# Antibody edits against a bacterial DUF2442 protein

The target is a DUF2442 domain-containing protein from Bacteria, possibly shown here as just one domain.

Target sequence: MDITHVEAIANHRLRVTFREHGSKIFDLRPYLGKGIFKELKNERYFRKVRIVRGGIEWPHQQDLSAETLYYRSVPLR

Starting antibody Fv, numbered sequentially along each chain: VH: QVQLQQSGPELVKPGASVKISCKASGYITELDTASWVKQRPGEGPEWIGRIFMEVGKTSSTGKFKDKATLTADKSSNTAYIHLSSLTSEDSAVYFCARYTGLYRKYYWGQGTTLTVSS VL: DIQMTQSPASLSASVGEAVTITCRLSENVRNNLAWYQQKQGKSPQLLVYRASRLAEGVPSRFSGSGSGTQFSLKINSLQPEDFGTYYCQHRTHSSYTFGGGTKLEIK

A model of the two together, with the target as the first chain:
């Protein structure tokens, strides 16, 4: 799973684009009350997401694997 | 307060296969992974690979790709490692470790000793 | 694959002394490096994550430092319970790699 683009969009969601699988939407709202993901409630911080080898990461090392993003996201409408 | 309980020690003959289990006794949240580590006597730990518990996808080092198969049973919160075509080189302690990014917490099992002997 | 060189391979020191263990990597890993302690017969235990953050319950005499390709673990005022083997570990979403270890013996 190669991620080519990640973008924070409204309502704490991510648009994630995969090299050979198009774009999908991942919803972080179920996780915002949990552990270090609580910091992602801050919209400015949430937008700092970056692609890393094998997934995505925020500056304070919240992370999600490319596999999690692929299988837990929904297709764009 | 999560405890990882691994299955008991194994004594097997060369050429056999073995399956080692690692069950969590408490709540581990979504988005967690289970990793397996091999450690031979007098040697440092060697990472085998990991499984993403929620989706069942795995990644492992090339050294173990044909030796180890990682699986999981999400409903019983158990991770497994299957080791095939055993030789004396596979004799080691095998540890499982669980990690969740939501809390940045690691939990370690007690280890499972595998002895491959004729 | 990232090559990791840990030094020294072994070290003897007295209770109350300070020691420093180093880990060098072939690639820049920013702060994605952890330190583990392993007592004989036990699983490895996390001491430091993100190069410098102490894990829960770890005494303040342990400290981690460094970034990029070179990292250190320092133990101030060694205690008898500090003997054992210390490992650095680099992590990615796709792999975890341990250093070769440093055996710390208390004189």
């Amino acid at each position: 799973m190669d991620i080519t683009h990640v973008e924070a969009i409204a309502n704490h969601r991510l648009r994630v684009t995969f090299r050979e699988h198009g774009s999908k939407i991942f919803d972080l709202r179920p996780y915002l009350g949990k552990g270090i993901f609580k910091e992602l409630k801050n919209e400015r911080y949430f937008r700092k997401v970056r692609i890393v080898r094998g997934g995505i990461e925020w500056p304070h090392q919240q992370d999600l694997s490319a596999e999690t993003l692929y299988y837990r996201s929904v297709p764009l409408r | 307060q999560v405890q990882l309980q691994q299955s008991g020690p194994e004594l097997v003959k060369p050429g056999a296969s073995v399956k080692i289990s690692c069950k969590a006794s408490g709540y581990i949240t979504e988005l967690d992974t289970a990793s397996w580590v091999k450690q031979r006597p007098g040697e440092g730990p060697e990472w085998i690979g990991r499984i993403f518990m929620e989706v069942g996808k795995t990644s492992s080092t090339g050294k173990f790709k044909d030796k180890a198969t990682l699986t999981a049973d999400k409903s019983s919160n158990t991770a497994y490692i299957h080791l095939s075509s055993l030789t004396s080189e596979d004799s080691a302690v095998y540890f499982c470790a669980r990690y969740t990014g939501l809390y940045r917490k690691y939990y370690w099992g007690q280890g499972t000793t595998l002895t491959v002997s004729s | 694959d990232i090559q990791m060189t840990q030094s020294p391979a072994s070290l003897s020191a007295s209770v109350g002394e300070a020691v420093t263990i180093t880990c060098r990597l072939s690639e820049n890993v920013r702060n994605n490096l952890a330190w583990y302690q392993q007592k004989q017969g036990k699983s490895p235990q996390l001491l430091v994550y993100r190069a410098s953050r102490l894990a829960e319950g770890v005494p303040s005499r342990f400290s981690g430092s460094g970034s990029g390709t070179q990292f250190s673990l320092k133990i101030n005022s060694l205690q008898p319970e500090d003997f054992g083997t210390y490992y650095c570990q680099h992590r990615t979403h796709s792999s975890y790699t341990f250093g070769g270890g440093t055996k710390l013996e208390i004189k």

Every structure and binding effect described here is a computational prediction, not a measurement.

## The heavy-chain CDR-H3 loop

Q: Choose one label for heavy-chain L102F, compared with the starting design: beneficial, detrimental or neutral.

A: Beneficial, in the prediction. Leu102 in CDR-H3 lies against the target's Tyr31, Lys34 and Phe37 and forms a backbone-to-backbone hydrogen bond with its Ile36. Phe102 keeps all of this, and elsewhere light-chain Glu27 gains a salt bridge to the target's Arg53. A larger, flat ring plausibly fits this partly aromatic patch more fully than leucine does. The edit enters the running best.

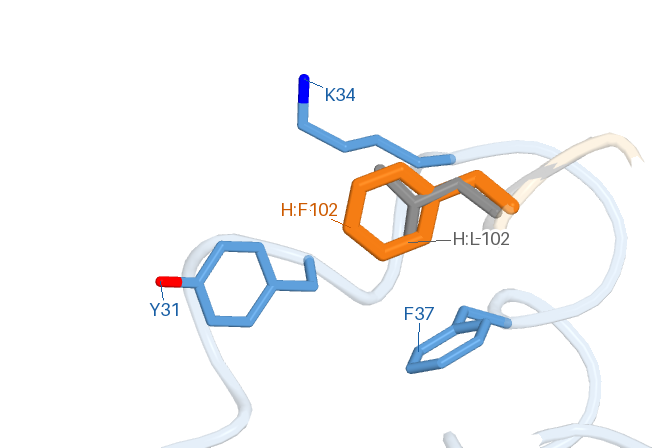
Heavy-chain L102F beside the target's Tyr31, Lys34 and Phe37, with the old side chain in gray, the new one in orange and target residues in blue. Throughout, dashed lines are the polar contacts of just the one model drawn; the text follows the consensus of the predictions, so the two can differ.

Q: Consider heavy-chain F102D with Y103H. Does the pair raise, lower or preserve binding?

A: It lowers predicted binding sharply. The variant has no reliable docked position, so its contacts cannot be read. The edits replace the ring against the target's Tyr31 and Phe37 with a small charged group, and alter Tyr103, which rests on the target's Gly35. Burying a carboxylate is usually costly, but this round cannot separate the two edits. Neither is kept.

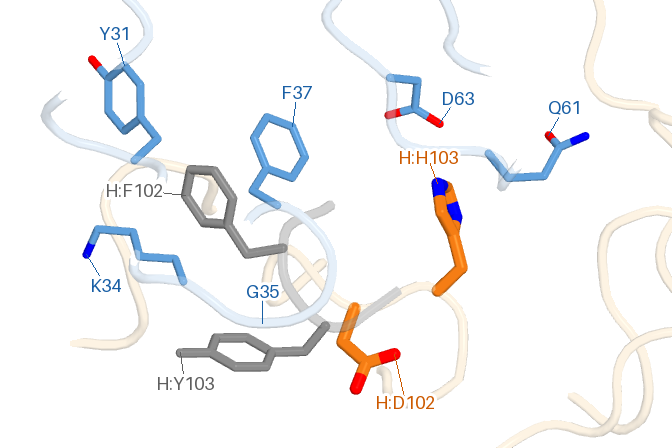
Heavy-chain F102D and Y103H laid onto the earlier pose, with the target's Tyr31, Lys34, Gly35, Phe37, Gln61 and Asp63.

## CDR-H2 and CDR-L1

Q: Tell me whether heavy-chain K57F with light-chain R30N leaves binding better or worse than in the running best.

A: Neither; computed binding looks about equal. Heavy-chain Lys57 leans on the target's Tyr71, and Phe57 touches its Glu67 as well. Light-chain position 30 has no consistent target contact as either arginine or asparagine, while light-chain His93 loses touch with the target's Gly54. The added contact brings no net gain, and the running best is unchanged.

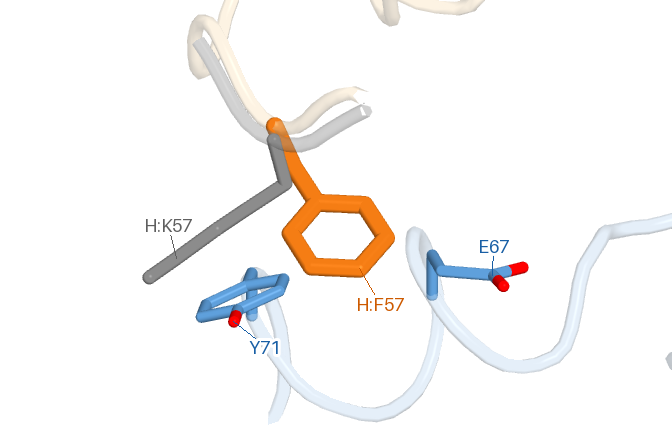
Heavy-chain K57F with the target's Glu67 and Tyr71.

## CDR-H3 positions 102 to 104

Q: If I introduce heavy-chain Y103R and R104Y, does binding go down?

A: Yes, it is predicted to drop, and the complex can no longer be placed with confidence. In the running best, Tyr103 covers the target's Gly35. Arg104 lies along the target's Ile36 and Gln61, hydrogen-bonds to the Gln61 backbone and forms a salt bridge with Asp63. Swapping the two preserves the loop's charge, so the likely lesson is that the placement of the ring and the charge matters. The swap is discarded.

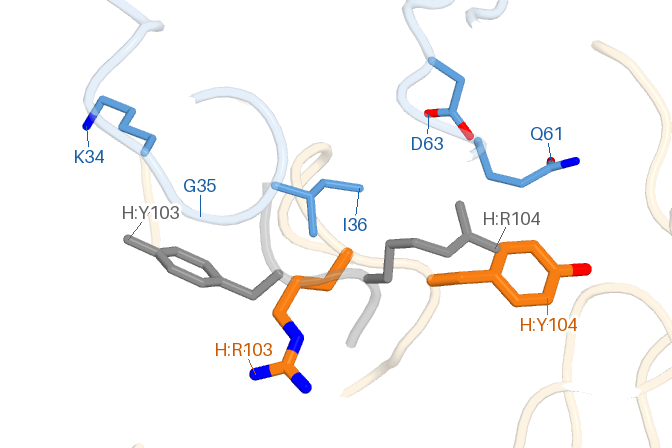
Heavy-chain Y103R and R104Y laid onto the earlier pose, with the target's Lys34, Gly35, Ile36, Gln61 and Asp63.

Q: Is there any binding benefit from heavy-chain F102L with Y103Q?

A: None. The pair is a predicted liability, with no dependable pose. It undoes the first round's gain at the target's Tyr31 and Phe37 and removes the ring over its Gly35. Leu102 docked in the starting design, which suggests that Gln103 contributes to the trouble. Glycine leaves the backbone exposed, and a flat tyrosine may cover it better than a flexible amide. Phe102 and Tyr103 stay.

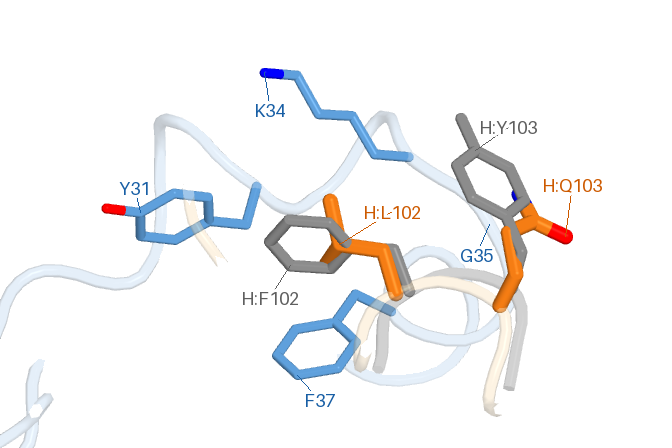
Heavy-chain F102L and Y103Q with the target's Tyr31, Lys34, Gly35 and Phe37.

Q: Which label fits heavy-chain R104L: beneficial, detrimental or neutral?

A: Strongly detrimental, as modelled, and the docking becomes uncertain. Leucine could offer a nonpolar surface to the target's Ile36, but its side chain can neither hydrogen-bond to the Gln61 backbone nor pair with Asp63. This single edit shows that Arg104 matters. Together with the tyrosine tried earlier, it suggests that the site needs arginine's reach and charged tip. Arg104 is retained.

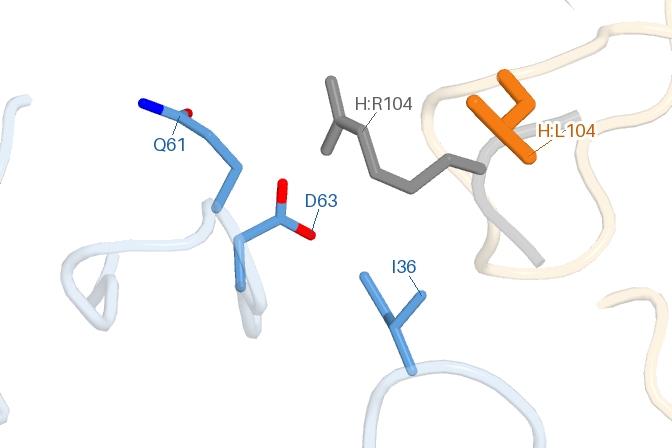
Heavy-chain R104L laid onto the earlier pose, with the target's Ile36, Gln61 and Asp63.

Q: Consider heavy-chain F102D alone. Does it raise, lower or preserve binding?

A: It greatly lowers predicted binding, again leaving no trustworthy pose. Aspartate is thus enough to cause a large loss without Y103H. The target's Lys34 might look like a charge partner, but its Tyr31 and Phe37 apparently call for a hydrophobic neighbor. The running best keeps Phe102.

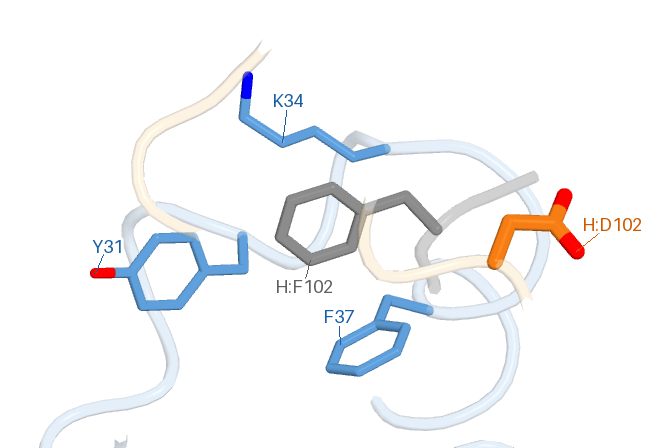
Heavy-chain F102D laid onto the earlier pose, with the target's Tyr31, Lys34 and Phe37.

## Around the target's Arg72 and Tyr31

Q: Does heavy-chain E54F with light-chain S94T leave binding better or worse than in the running best?

A: Better, by prediction. Heavy-chain Glu54 in CDR-H2 contacts the target's Arg72 and forms a salt bridge with it; Phe54 keeps the contact without the bridge. Light-chain Ser94 only grazes the target's Gly54, and Thr94 makes no lasting contact. An exposed salt bridge can be worth little, and a ring can lie favorably against arginine. That is one possible explanation, though neither edit is tested alone. Both are carried forward.

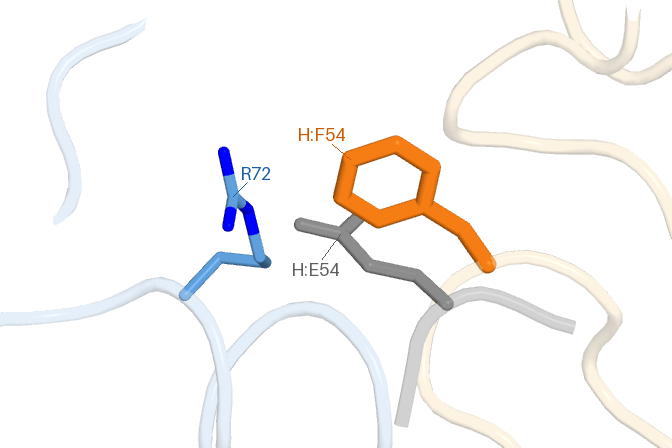
Heavy-chain E54F with the target's Arg72.

Q: If I introduce heavy-chain E30R and light-chain R53F, does binding go down?

A: Yes, computed binding falls steeply, and no convincing pose remains. Heavy-chain Glu30 in CDR-H1 sits against the target's Tyr31 and pairs with its Lys34. Light-chain Arg53 in CDR-L2 touches the target's Gln61. Reversing the heavy-chain charge near Lys34 and Arg72 of the target could cause repulsion, but the light-chain edit may share the blame. Both are dropped.

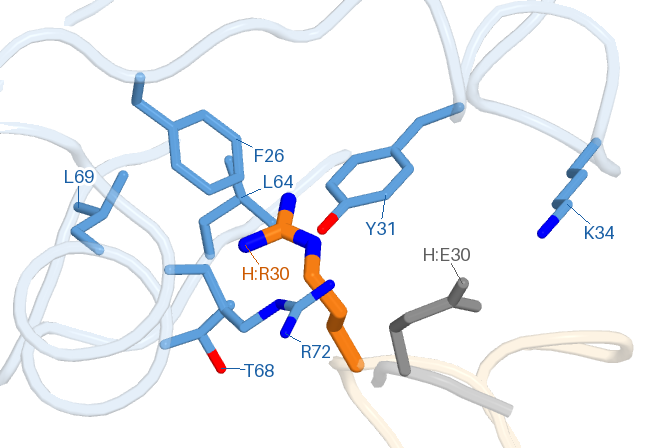
Heavy-chain E30R laid onto the earlier pose, with the target's Phe26, Tyr31, Lys34, Leu64, Thr68, Leu69 and Arg72.

## CDR-H3, CDR-L1 and CDR-H1

Q: Do heavy-chain G101P and light-chain N32Y bring any binding benefit?

A: Yes, a predicted benefit. Heavy-chain Gly101 merely brushes the target's Ile36 and Phe37, whereas Pro101 settles against its Phe37 and Leu64. Light-chain Asn32 has no stable contact, but Tyr32 reaches the target's Val52 and Arg53 and hydrogen-bonds to the Arg53 backbone.

Elsewhere in the heavy chain, Arg50 gains a salt bridge to the target's Glu67, and Glu30 loses its bridge to Lys34. Heavy-chain Leu31 shifts from the target's Phe37 and Leu64 to Tyr31. Proline may fill a hydrophobic gap and stiffen CDR-H3 while tyrosine widens the interface, so the credit stays with the pair. Both join the running best.

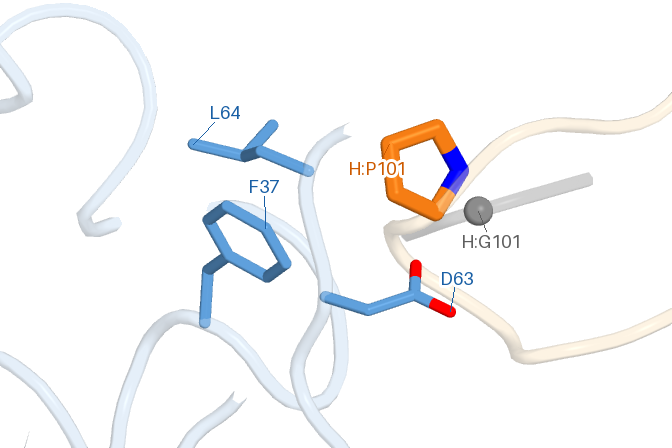
Heavy-chain G101P with the target's Phe37, Asp63 and Leu64.

Q: Choose a label for heavy-chain L31I with light-chain Y32H: beneficial, detrimental or neutral.

A: Detrimental, according to the prediction. Heavy-chain Ile31 keeps leucine's contact with the target's Tyr31 and adds Thr68. Light-chain His32, however, loses tyrosine's hold on the target's Val52 and Arg53, including the hydrogen bond. Histidine, like the original asparagine, may be too short to reach them, although a cost from isoleucine cannot be excluded. The pair is set aside.

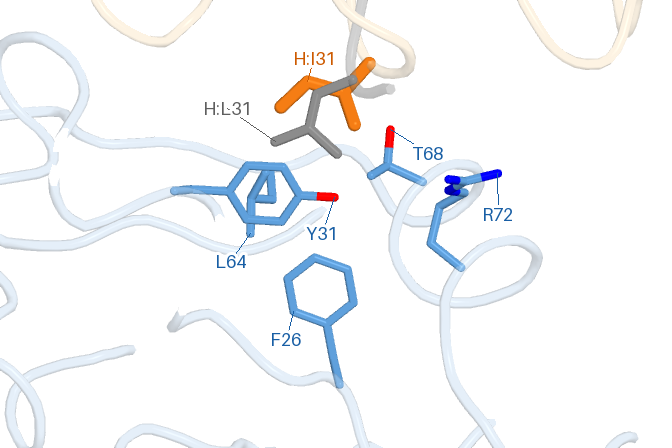
Heavy-chain L31I with the target's Phe26, Tyr31, Leu64, Thr68 and Arg72.

Q: Consider heavy-chain E30D with light-chain R53N. Is binding raised, lowered or preserved?

A: Roughly preserved, as computed. Heavy-chain Glu30 now touches the target's Tyr31 and Arg72. Asp30 stays against Tyr31, hydrogen-bonds to it and forms a salt bridge with Arg72. Light-chain Asn53 only skims the target's Gln61, where arginine made fuller contact. Heavy-chain Tyr27 also picks up the target's Lys34, while light-chain Tyr32 lets go of its Val52.

Gains and losses may cancel. The result fits a preference for an acid at heavy-chain position 30 and suggests that light-chain Arg53 is replaceable. The running best stands.

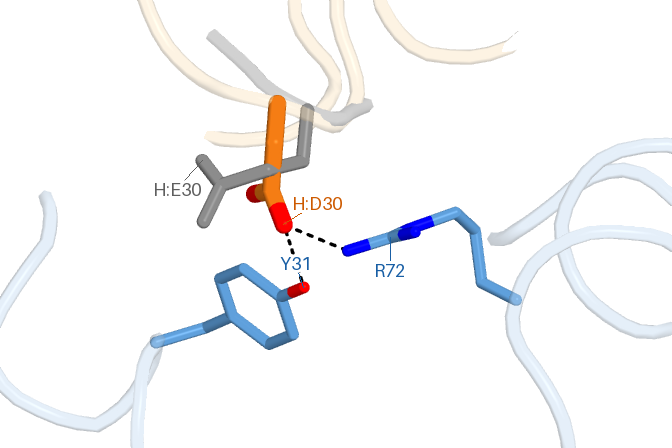
Heavy-chain E30D with the target's Tyr31 and Arg72.

## Around the target's Asp63 and Phe37

Q: Tell me whether heavy-chain Y99M with F102W leaves binding better or worse.

A: Much worse, in the prediction. Tyr99 hydrogen-bonds to the target's Asp63, while Met99 has no persistent contact. Trp102 retains phenylalanine's partners on the target, Tyr31, Lys34 and Phe37, and the backbone bond with Ile36. Heavy-chain Arg104 stops lying against the target's Gln61. New contacts, from heavy-chain Leu31 to the target's Arg72 and from light-chain Arg50 to its Asp63, do not compensate.

The missing hydroxyl may be costly, or the bulky tryptophan may displace the loop; this round cannot tell which. Neither edit is adopted.

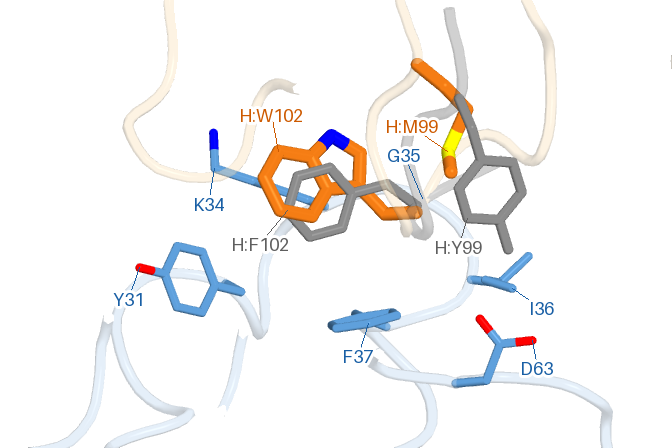
Heavy-chain Y99M and F102W with the target's Tyr31, Lys34, Gly35, Ile36, Phe37 and Asp63.

## The heavy-chain CDR-H2 and CDR-H1 loops

Q: If I introduce heavy-chain F52L and M53P, does binding go down?

A: No, it is predicted to go up. Leu52 touches the target's Glu67 just as Phe52 does, and position 53 has no regular target contact before or after. The contacts therefore do not explain the gain. Proline might steady CDR-H2, or leucine might fit more comfortably, but both ideas are conjecture. The pair is carried forward.

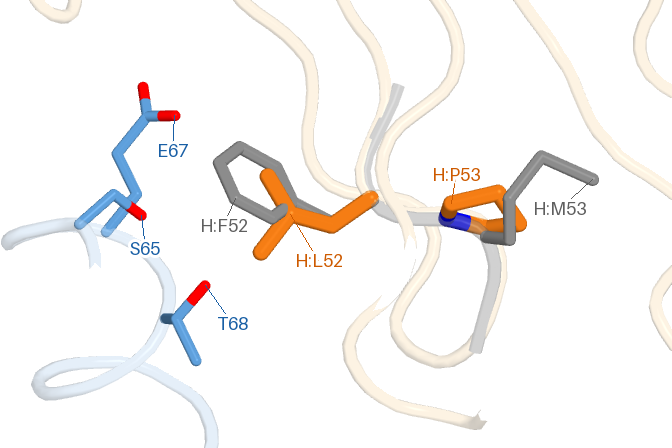
Heavy-chain F52L and M53P with the target's Ser65, Glu67 and Thr68.

Q: Is there any binding benefit from heavy-chain E30F with L31G?

A: None; the pair is a liability for modelled binding. In the running best, Glu30 touches the target's Tyr31 and Arg72, with a hydrogen bond to the former and a salt bridge to the latter. Phe30 spreads across the target's Phe26, Tyr31, Thr68 and Arg72 but forms neither bond. Gly31 gives up leucine's contact with the target's Tyr31 and hardly reaches its Thr68. The broader ring contact apparently cannot repay the lost polar bonds, the lost leucine, or both. The edits are not kept.

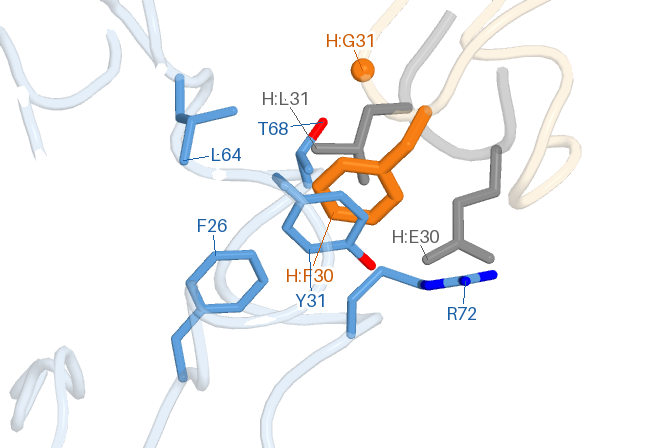
Heavy-chain E30F and L31G with the target's Phe26, Tyr31, Leu64, Thr68 and Arg72.

## What the target wants from a binder

The best design overall carries heavy-chain F52L, M53P, E54F, G101P and L102F, with light-chain N32Y and S94T. It is predicted to bind far better than the starting design, with a confidently modelled interface.

Its sequence: VH: QVQLQQSGPELVKPGASVKISCKASGYITELDTASWVKQRPGEGPEWIGRILPFVGKTSSTGKFKDKATLTADKSSNTAYIHLSSLTSEDSAVYFCARYTPFYRKYYWGQGTTLTVSS VL: DIQMTQSPASLSASVGEAVTITCRLSENVRNYLAWYQQKQGKSPQLLVYRASRLAEGVPSRFSGSGSGTQFSLKINSLQPEDFGTYYCQHRTHTSYTFGGGTKLEIK

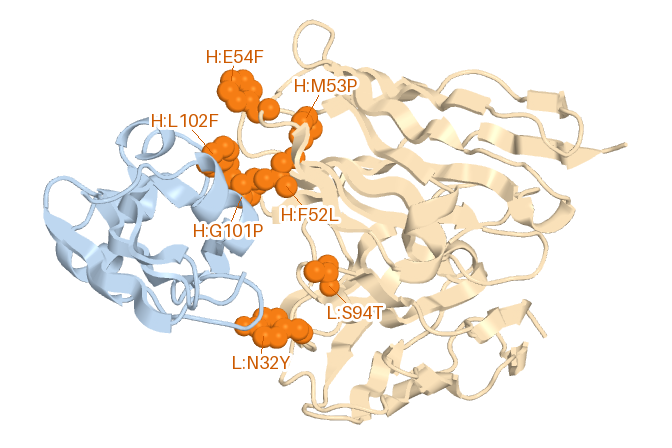
The whole final complex, with the target in pale blue, the binder in pale orange and side chains that differ from the start as orange spheres.

The predictions favor an interface built around heavy-chain CDR-H3. Position 102 prefers phenylalanine against the target's Tyr31, Lys34 and Phe37, with its backbone bonded to Ile36. Position 104 favors arginine, which in the final model lies along the target's Ile36 and Gln61 and hydrogen-bonds to the His60 backbone. Evidence from paired edits also supports Pro101 against the target's Phe37, Tyr103 over its Gly35 and Tyr99 bonded to its Asp63.

Around this core, the predictions favor an acid at heavy-chain position 30, facing the target's Tyr31 and Arg72, with leucine next to it. Heavy-chain Arg50 and Leu52 meet the target's Glu67, and Val55 and Lys57 meet its Tyr71. Light-chain Glu27 and Arg50 form salt bridges with the target's Arg53 and Glu57, respectively. Heavy-chain Phe54 and light-chain Tyr32 arrive in favorable pairs, but their contacts do not persist in the final model, so their roles are less certain.

The predictions most clearly disfavor aspartate at heavy-chain position 102 and leucine at 104. Pairs that remove heavy-chain Tyr99, Tyr103 or the negative charge at position 30 also fare poorly. Extra contacts alone are no guide: the favored designs keep hydrophobic side chains on the target's aromatic patch and polar partners around it.